Substitutions in a nanobody directed at a bacterial ester cyclase

The target is a bacterial ester cyclase: MSAENKEVVRRFNIEVIQNGNEAIFHALIAPDFVNHSAPAGMPNGPESMWNTFQNILRPALSNLRVAIHDQIAEEDKVTTRKTISGVHTGTLLGIPATGREIAISVIDIVRVQNGKYAEHWGLNTLSNVLAALSKT

The starting nanobody, numbered sequentially along its chain, is: QVQLQESGGGLVQPGGSLRLSCTASESKSFILSWGWYRQISGKERELVARIFIFVDLEDYSDSVKGRFTITRDNTKNTVYLQMNSLKRGDTAVYYCNAYIYRGGTYKEIWGQGTQVTVSS

Predicted complex (target, then binder):
């Protein structure tokens, strides 16, 4: 149960976030998935997750990598402490490429149900990264 | 396709205030960030303020910090620029800008601009 749930989250981070595998994304995400960290008034379903990684981060970052530092699981929830990193070689949310290496620190919680992502809560340092990139 | 419409420009005395608005014409696009830029006569277009939708971050040029405030209403696809304590040097054409995701591609779109004139 906990080990299986940790593996679901590990696969999502590596196969989907790092590697962009769309088939694995659809296999690991529930159709009724909710991202509780989506901005108010914005979509918060499966496409919220897919768009963030495939359409916002991946086109902006070369050598995109996910390093998992810790995973703690209890019952149906997995907490992950990780770093998403890359080189800023494309436009990121309106910021032209700077060529700088960036690292986004993330702590998130995923509720896993029937081997799939059901809910997500997250905190990350993206705002600090964007603030640093805006200073030239 | 997606069009941006600015409003709220005009003539104002030094020390006065104006509020600019910008609305996107359709809701099928995901707006990722909004920006206000200005072009002072004889100069290149420059960033005034930017707001990101997916993070809690607002970015201002040094020349407007403390005087201008960018805000948004996601339900109306609208961004605002509140301009207080206006100076003669703020005279420019102000352009609304948005980064959007639509149909699998990133796009940057621009409004046609609205004139702000600060004159006594």
């Amino acid at each position: 149960m906990s080990a299986e749930n940790k593996e679901v989250v590990r696969r999502f981070n590596i196969e989907v976030i790092q590697n962009g595998n769309e088939a694995i994304f659809h296999a690991l995400i529930a159709p009724d998935f909710v991202n509780h960290s989506a901005p108010a008034g914005m979509p918060n379903g499966p496409e919220s997750m897919w768009n963030t990684f495939q359409n916002i981060l991946r086109p902006a970052l070369s050598n995109l990598r996910v390093a998992i530092h810790d995973q703690i699981a209890e019952e149906d929830k997995v907490t992950t402490r990780k770093t998403i990193s890359g080189v800023h070689t494309g436009t990121l949310l309106g910021i032209p490429a700077t060529g700088r290496e960036i690292a986004i620190s993330v702590i998130d919680i995923v509720r896993v149900q029937n081997g799939k992502y059901a809910e997500h809560w997250g905190l990350n340092t993206l705002s600090n990264v964007l603030a640093a990139l805006s200073k030239t | 396709q997606v069009q941006l419409q600015e409003s709220g420009g005009g003539l104002v005395q030094p020390g006065g205030s104006l509020r600019l608005s910008c609305t996107a014409s359709e809701s099928k696009s995901f707006i990722l960030s909004w920006g206000w830029y200005r072009q002072i006569s004889g100069k290149e277009r420059e960033l005034v303020a930017r707001i990101f939708i997916f993070v809690d971050l607002e970015d201002y040029s040094d020349s407007v910090k403390g005087r201008f405030t960018i805000t948004r209403d996601n339900t109306k696809n609208t961004v605002y620029l509140q301009m207080n304590s206006l100076k003669r040097g703020d005279t420019a054409v102000y352009y609304c800008n948005a980064y959007i995701y639509r149909g699998g591609t990133y796009k940057e779109i621009w409004g046609q601009g609205t004139q702000v004139t600060v004159s006594s």

All structures and changes in binding described here are computed predictions rather than measurements.

The first variant, F52R in CDR2, is a poorer predicted binder than the starting nanobody, which remains the incumbent. A positive charge replaces an aromatic ring, but neither molecule can be placed reliably on the target, so contacts cannot explain the loss.

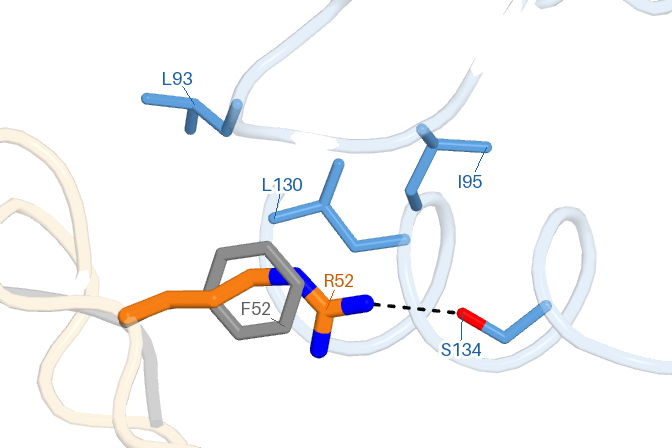
F52R is shown near target Leu93, Ile95 and Leu130, with the old side chain gray, the new one orange and target residues blue. Only one of the repeated predictions is pictured each time, with dashes for its possible hydrogen bonds; the discussion ignores those that don't recur across predictions.

R50Y/Y99L/Y101S is also expected to reduce affinity. It removes a charge from CDR2 and two aromatic rings from CDR3. The binding geometry remains uncertain, and the three effects cannot be separated.

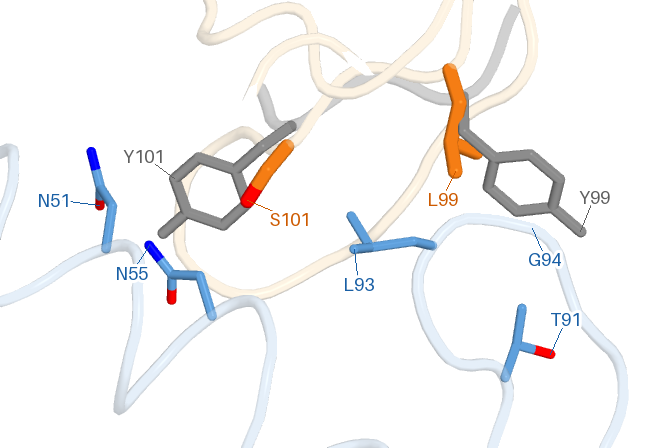
Y99L and Y101S are shown with target Asn51, Asn55, Thr91, Leu93 and Gly94.

With S33M/I53T/L57Y, predicted binding is essentially unchanged. In CDR2, Tyr57 rests against the target's helical Leu130 and Ala131, while Thr53 grazes target Pro39 and Met42. Met33 in CDR1 just reaches target Leu93 and Gly94. These contacts bring no clear advantage, and the starting sequence is kept.

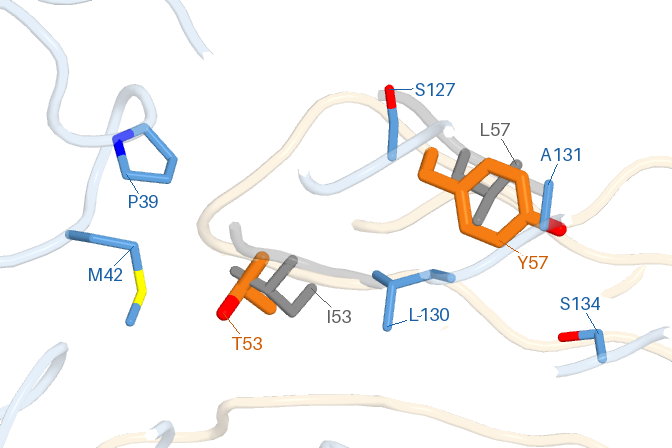
L57Y and I53T are shown with target Pro39, Met42, Leu130 and Ala131.

V55L/L57W/Y101S is predicted to weaken binding. Two hydrophobic CDR2 side chains grow and CDR3 loses a ring, but no dependable model of the complex emerges to suggest a cause.

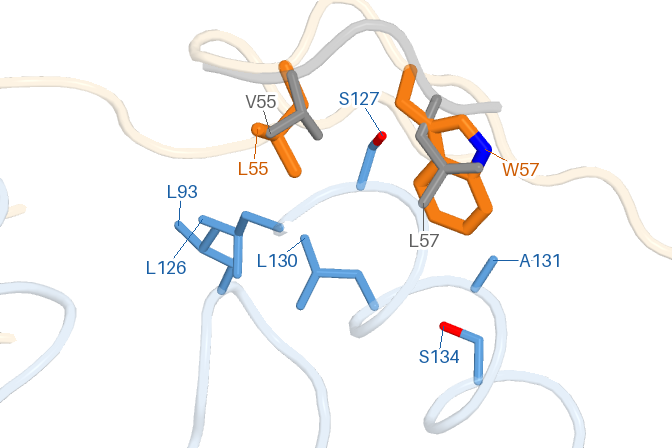
V55L and L57W appear beside target Leu126, Ser127, Leu130 and Ala131.

I53P/K107G improves predicted binding and becomes the incumbent. Neither Pro53 in CDR2 nor Gly107 in CDR3 keeps a consistent contact with the target. Because proline restricts a backbone and glycine frees it, either substitution may act through the shape of its loop.

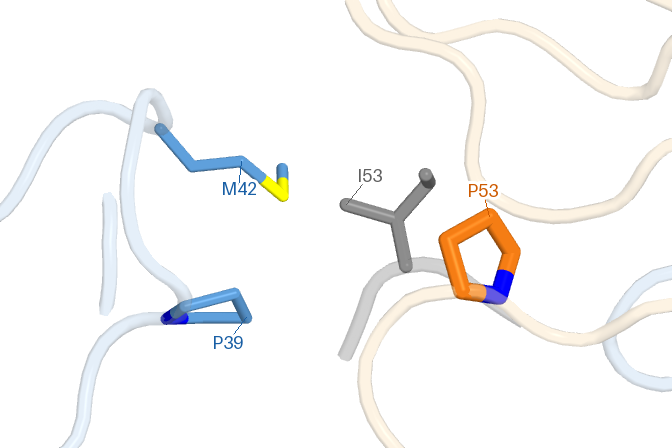
I53P is shown with target Pro39 and Met42.

Adding Y101L in CDR3 increases predicted affinity greatly, and the substitution is carried forward. Tyr101 lies against target Asn51 and hydrogen-bonds to it. Leucine gives up that bond but still touches Asn51 and also reaches target Met42, while the backbone of binder Gly104 gains a hydrogen bond to Asn51. The loop thus appears to win a nonpolar contact with methionine without leaving the asparagine short of a polar partner.

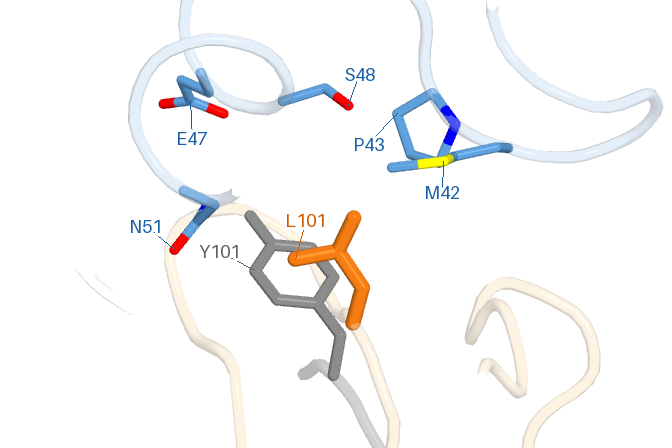
Y101L is shown among target Met42, Pro43, Ser48 and Asn51.

Y99T/L101D is a far poorer predicted binder. In the incumbent, Tyr99 of CDR3 covers the target loop at Thr91, Leu93 and Gly94, and Leu101 meets target Met42 and Asn51; the variant has no reliable placement at all. Losing the ring, putting a charge beside methionine, or both could be responsible.

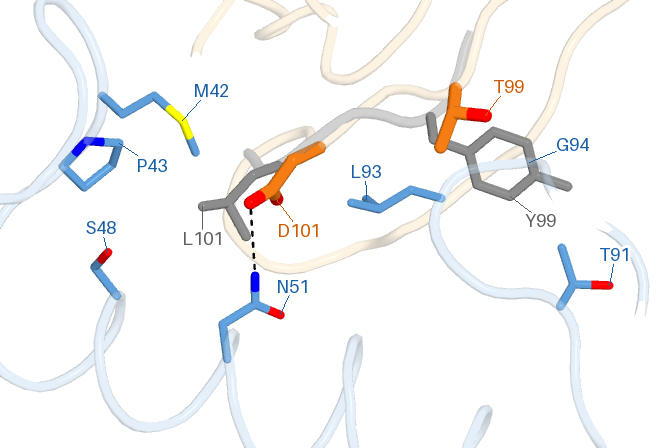
L101D and Y99T are shown with target Met42, Asn51, Thr91, Leu93 and Gly94.

F54M alone sharply reduces predicted binding. Phe54 in CDR2 spans target Pro39, Leu93 and Leu130, whereas methionine settles against target Ile56. The nanobody shifts, gaining contacts through its Leu32 and Val55 but losing the hydrogen bonds from its Ser33 and Arg50 to the target backbone at Leu93 and Gly94. In this arrangement, the rigid ring seems to provide a brace that a flexible chain cannot.

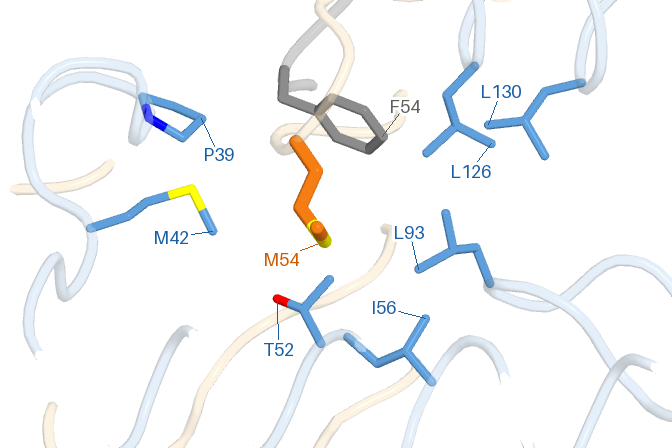
F54M is shown among target Pro39, Ile56, Leu93 and Leu130.

Predicted affinity also decreases steeply with F52Y/Y99W. Phe52 in CDR2 sits on a hydrophobic patch of target Leu93, Ile95 and Leu130. Tyr52 loses Ile95 from this set, and Trp99 loses the contact that Tyr99 makes with Leu93. The nanobody moves, and its Arg50 no longer bonds to target Gly94. One or both larger side chains may fit this surface badly.

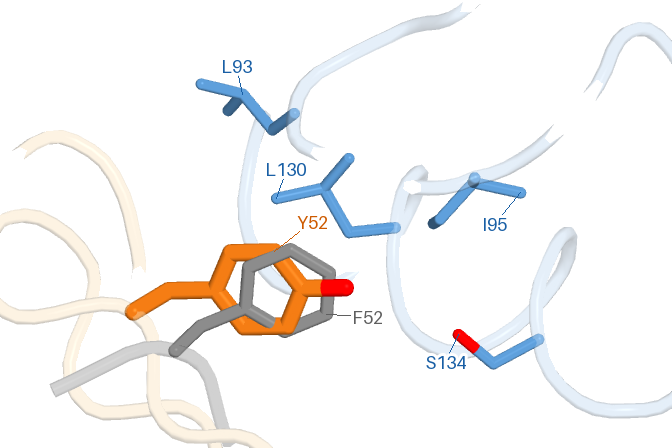
F52Y appears beside target Leu93, Ile95, Leu130 and Ser134.

F30H/F52I/Y106H leaves predicted binding about the same and is not retained. His30 in CDR1 keeps target Met42 but trades Pro39 and Gly41 for Pro43. Ile52 holds target Leu93 and Ile95 without Leu130, and His106 in CDR3 leaves target Asn55, Ile56 and Leu93 for Pro59. Binder Arg50 switches its hydrogen bond to target Ser134, and binder Leu32 and Phe54 both reach target Ile56, so gains may offset losses.

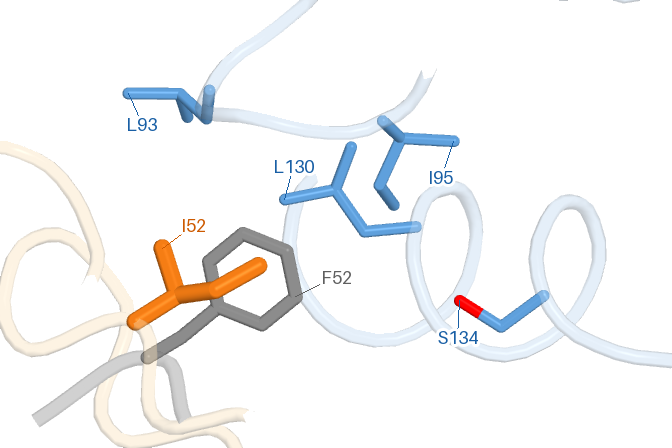
F52I is shown with target Leu93, Ile95, Leu130 and Ser134.

Y99F/L101M/Y106N is predicted to weaken binding greatly. Lacking the hydroxyl, Phe99 keeps target Leu93 but loses Thr91 and Gly94, and Met101 exchanges target Met42 for Ile56. Asn106 gains a hydrogen bond to the backbone of target Asn55, while the bond from binder Gly104 to target Asn51 disappears. The new bond apparently cannot compensate for the wider disturbance of CDR3.

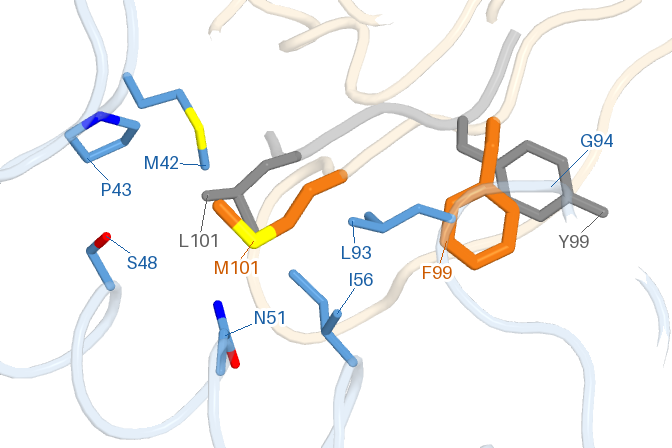
L101M and Y99F are shown with target Met42, Asn51, Ile56, Leu93 and Gly94.

F30I/S33L/Y106T is expected to enhance affinity, and all three substitutions join the incumbent. In CDR1, Ile30 meets target Pro43 in place of Pro39, Gly41 and Met42, and Leu33 lies against target Gly94, giving up serine's bond to the Leu93 backbone. Thr106 only brushes target Asn55, a much lighter contact than tyrosine makes. The nanobody shifts so that its Leu32 reaches target Ile56, its Val55 reaches target Leu126, and its Arg50 bonds to target Ser134 instead of Gly94. The benefit may lie in this overall reseating, and cannot be assigned to one substitution.

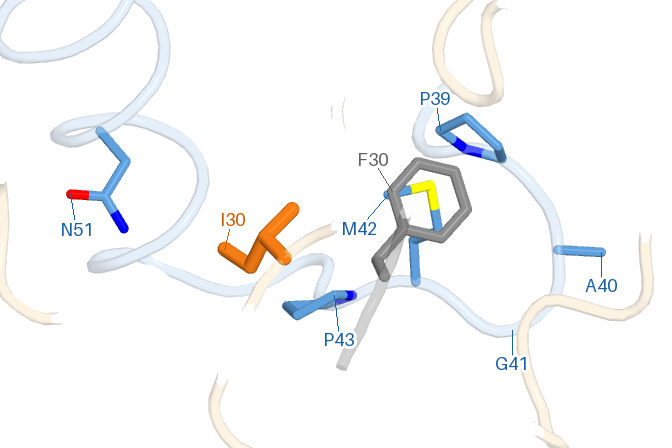
F30I is shown beside target Pro39, Gly41, Met42 and Pro43.

Predicted binding is little changed by F54M/G103N/E108D, so the incumbent stands. Phe54 now rests on target Met42, and methionine preserves that contact while adding target Ile56. Neither new CDR3 residue engages the target steadily. The contrast with the earlier F54M suggests that the ring matters less once the nanobody has shifted, although the accompanying substitutions could mask a cost.

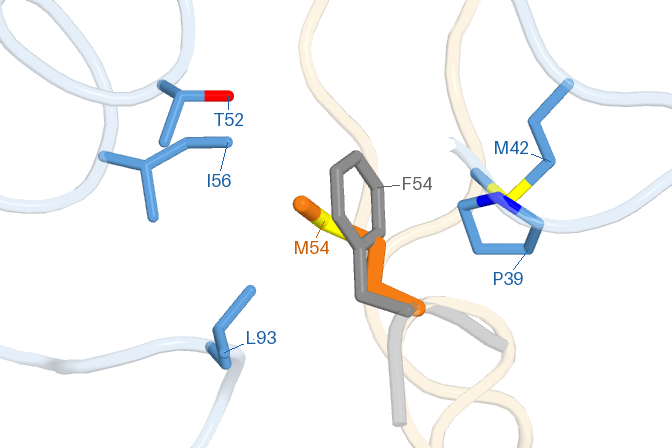
F54M is shown among target Pro39, Met42, Ile56 and Leu93.

L57V/Y99T gives a much poorer predicted binder. Leu57 in CDR2 lies along the target helix at Leu130 and Ala131, whereas the shorter valine meets Ser127 instead. Thr99 retains target Gly94 but loses Thr91 and Leu93. Shortening these side chains probably leaves nonpolar surface uncovered at both sites.

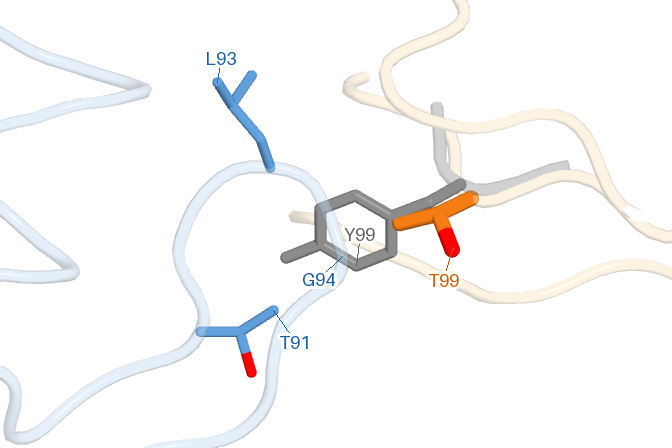
Y99T appears beside target Thr91, Leu93 and Gly94.

With L33F/G104V, predicted affinity decreases sharply. In the incumbent, Leu33 sits against target Gly94 and Gly104 skims target Asn55, but the variant cannot be positioned with confidence. A ring may crowd the target loop, or valine may prevent a CDR3 conformation available to glycine.

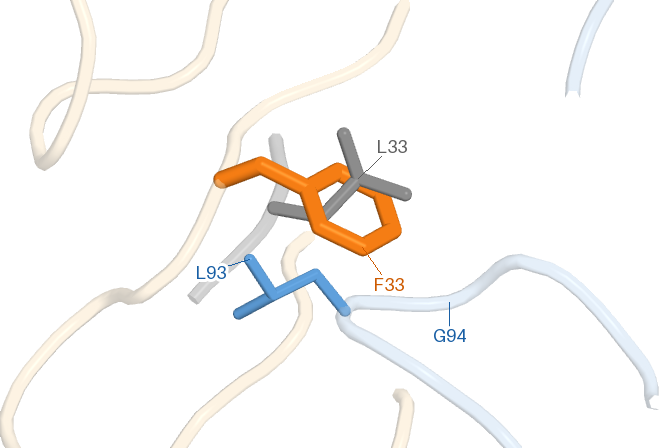
L33F is shown with target Leu93 and Gly94.

G104F on its own reduces predicted binding. Like glycine, phenylalanine makes only glancing contact with target Asn55, and binder Phe54 even gains target Ile56. The contacts do not explain the loss, although a need for glycine's backbone freedom would fit both variants at position 104.

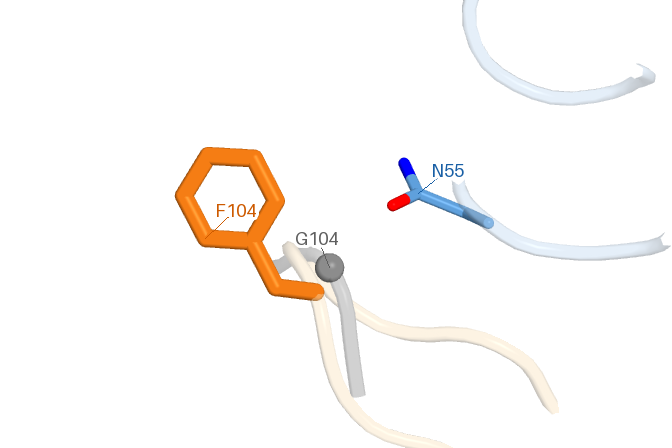
G104F is shown beside target Asn55.

Y99D is expected to reduce affinity. Aspartate keeps target Gly94 but loses Thr91 and Leu93, and new contacts from binder Phe54 to target Pro39 and Ile56 do not make up the difference. This variant isolates position 99 and suggests that a short, charged side chain covers the uncharged target loop less well than tyrosine.

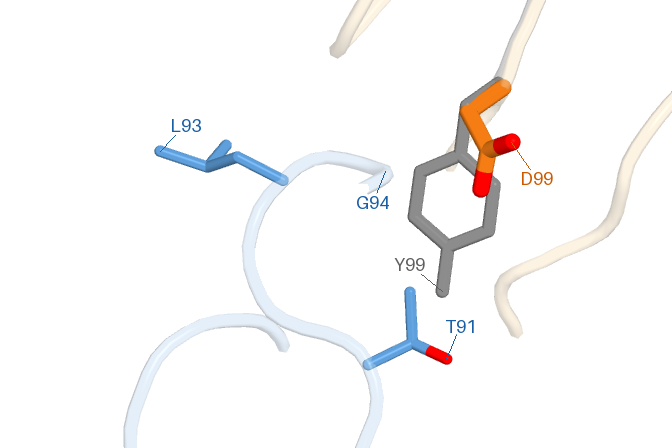
Y99D is shown with target Thr91, Leu93 and Gly94.

D59Y/Y99S is predicted to weaken binding. Asp59 in CDR2 lightly touches target Ser134, while tyrosine there finds no lasting partner. Ser99 loses target Thr91 and Leu93 and scarcely reaches Gly94. Removal of Tyr99 is the likelier cause, though the two effects are not separated.

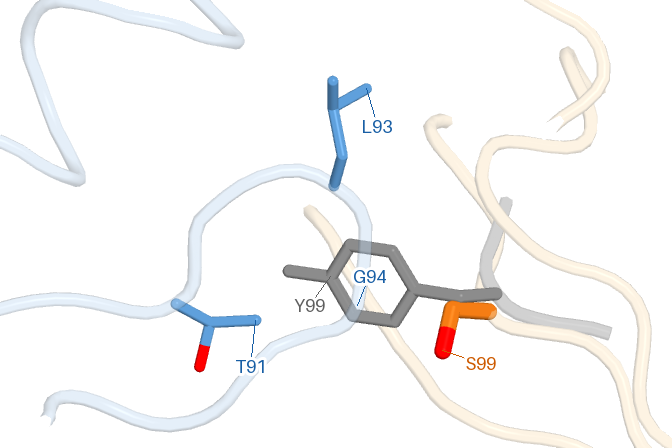
Y99S appears with target Thr91, Leu93 and Gly94.

The best design overall carries F30I/S33L/I53P/Y101L/Y106T/K107G. It is a far better predicted binder than the starting nanobody and has a confidently modelled interface. Its sequence is: QVQLQESGGGLVQPGGSLRLSCTASESKSIILLWGWYRQISGKERELVARIFPFVDLEDYSDSVKGRFTITRDNTKNTVYLQMNSLKRGDTAVYYCNAYILRGGTTGEIWGQGTQVTVSS

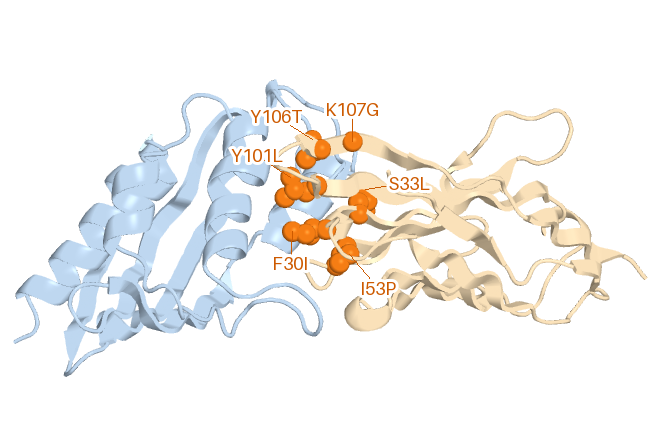
The final complex is shown with the target pale blue, the nanobody pale orange and side chains that differ from the start as orange spheres.

Against this target, the predictions favor a largely hydrophobic binding surface fitted around the loop bearing Leu93. Binder Tyr99 covers target Thr91, Leu93 and Gly94, and every variant that replaces it is a poorer predicted binder, even with another aromatic residue, though only Y99D tests the position alone. Binder Leu32, Leu33 and Phe52 also meet this loop, while Val55 and Leu57 extend the nonpolar surface along the target helix from Leu126 to Ala131.

The clearest single predicted gain comes from leucine in place of tyrosine at binder position 101, which in the final model lies against target Asn51, Asn55 and Ile56. Nonpolar Ile30 and Phe54 of the binder cover target Pro43 and Met42, respectively. Hydrogen bonds run from binder Arg50 to target Ser134 and from framework Asn74 to the backbone of target Ala40.

The predictions also favor keeping binder Gly104 and the Pro53 and Gly107 pair, perhaps for loop shape. They disfavor charge at positions 52 and 99 and, on the weaker evidence of combined substitutions, small polar residues at 101, tyrosine at 52, a shorter side chain at 57 and a ring at 33. Methionine at 54 is costly in one background and tolerated in another, so a substitution needs reassessing whenever the modelled nanobody shifts on the target.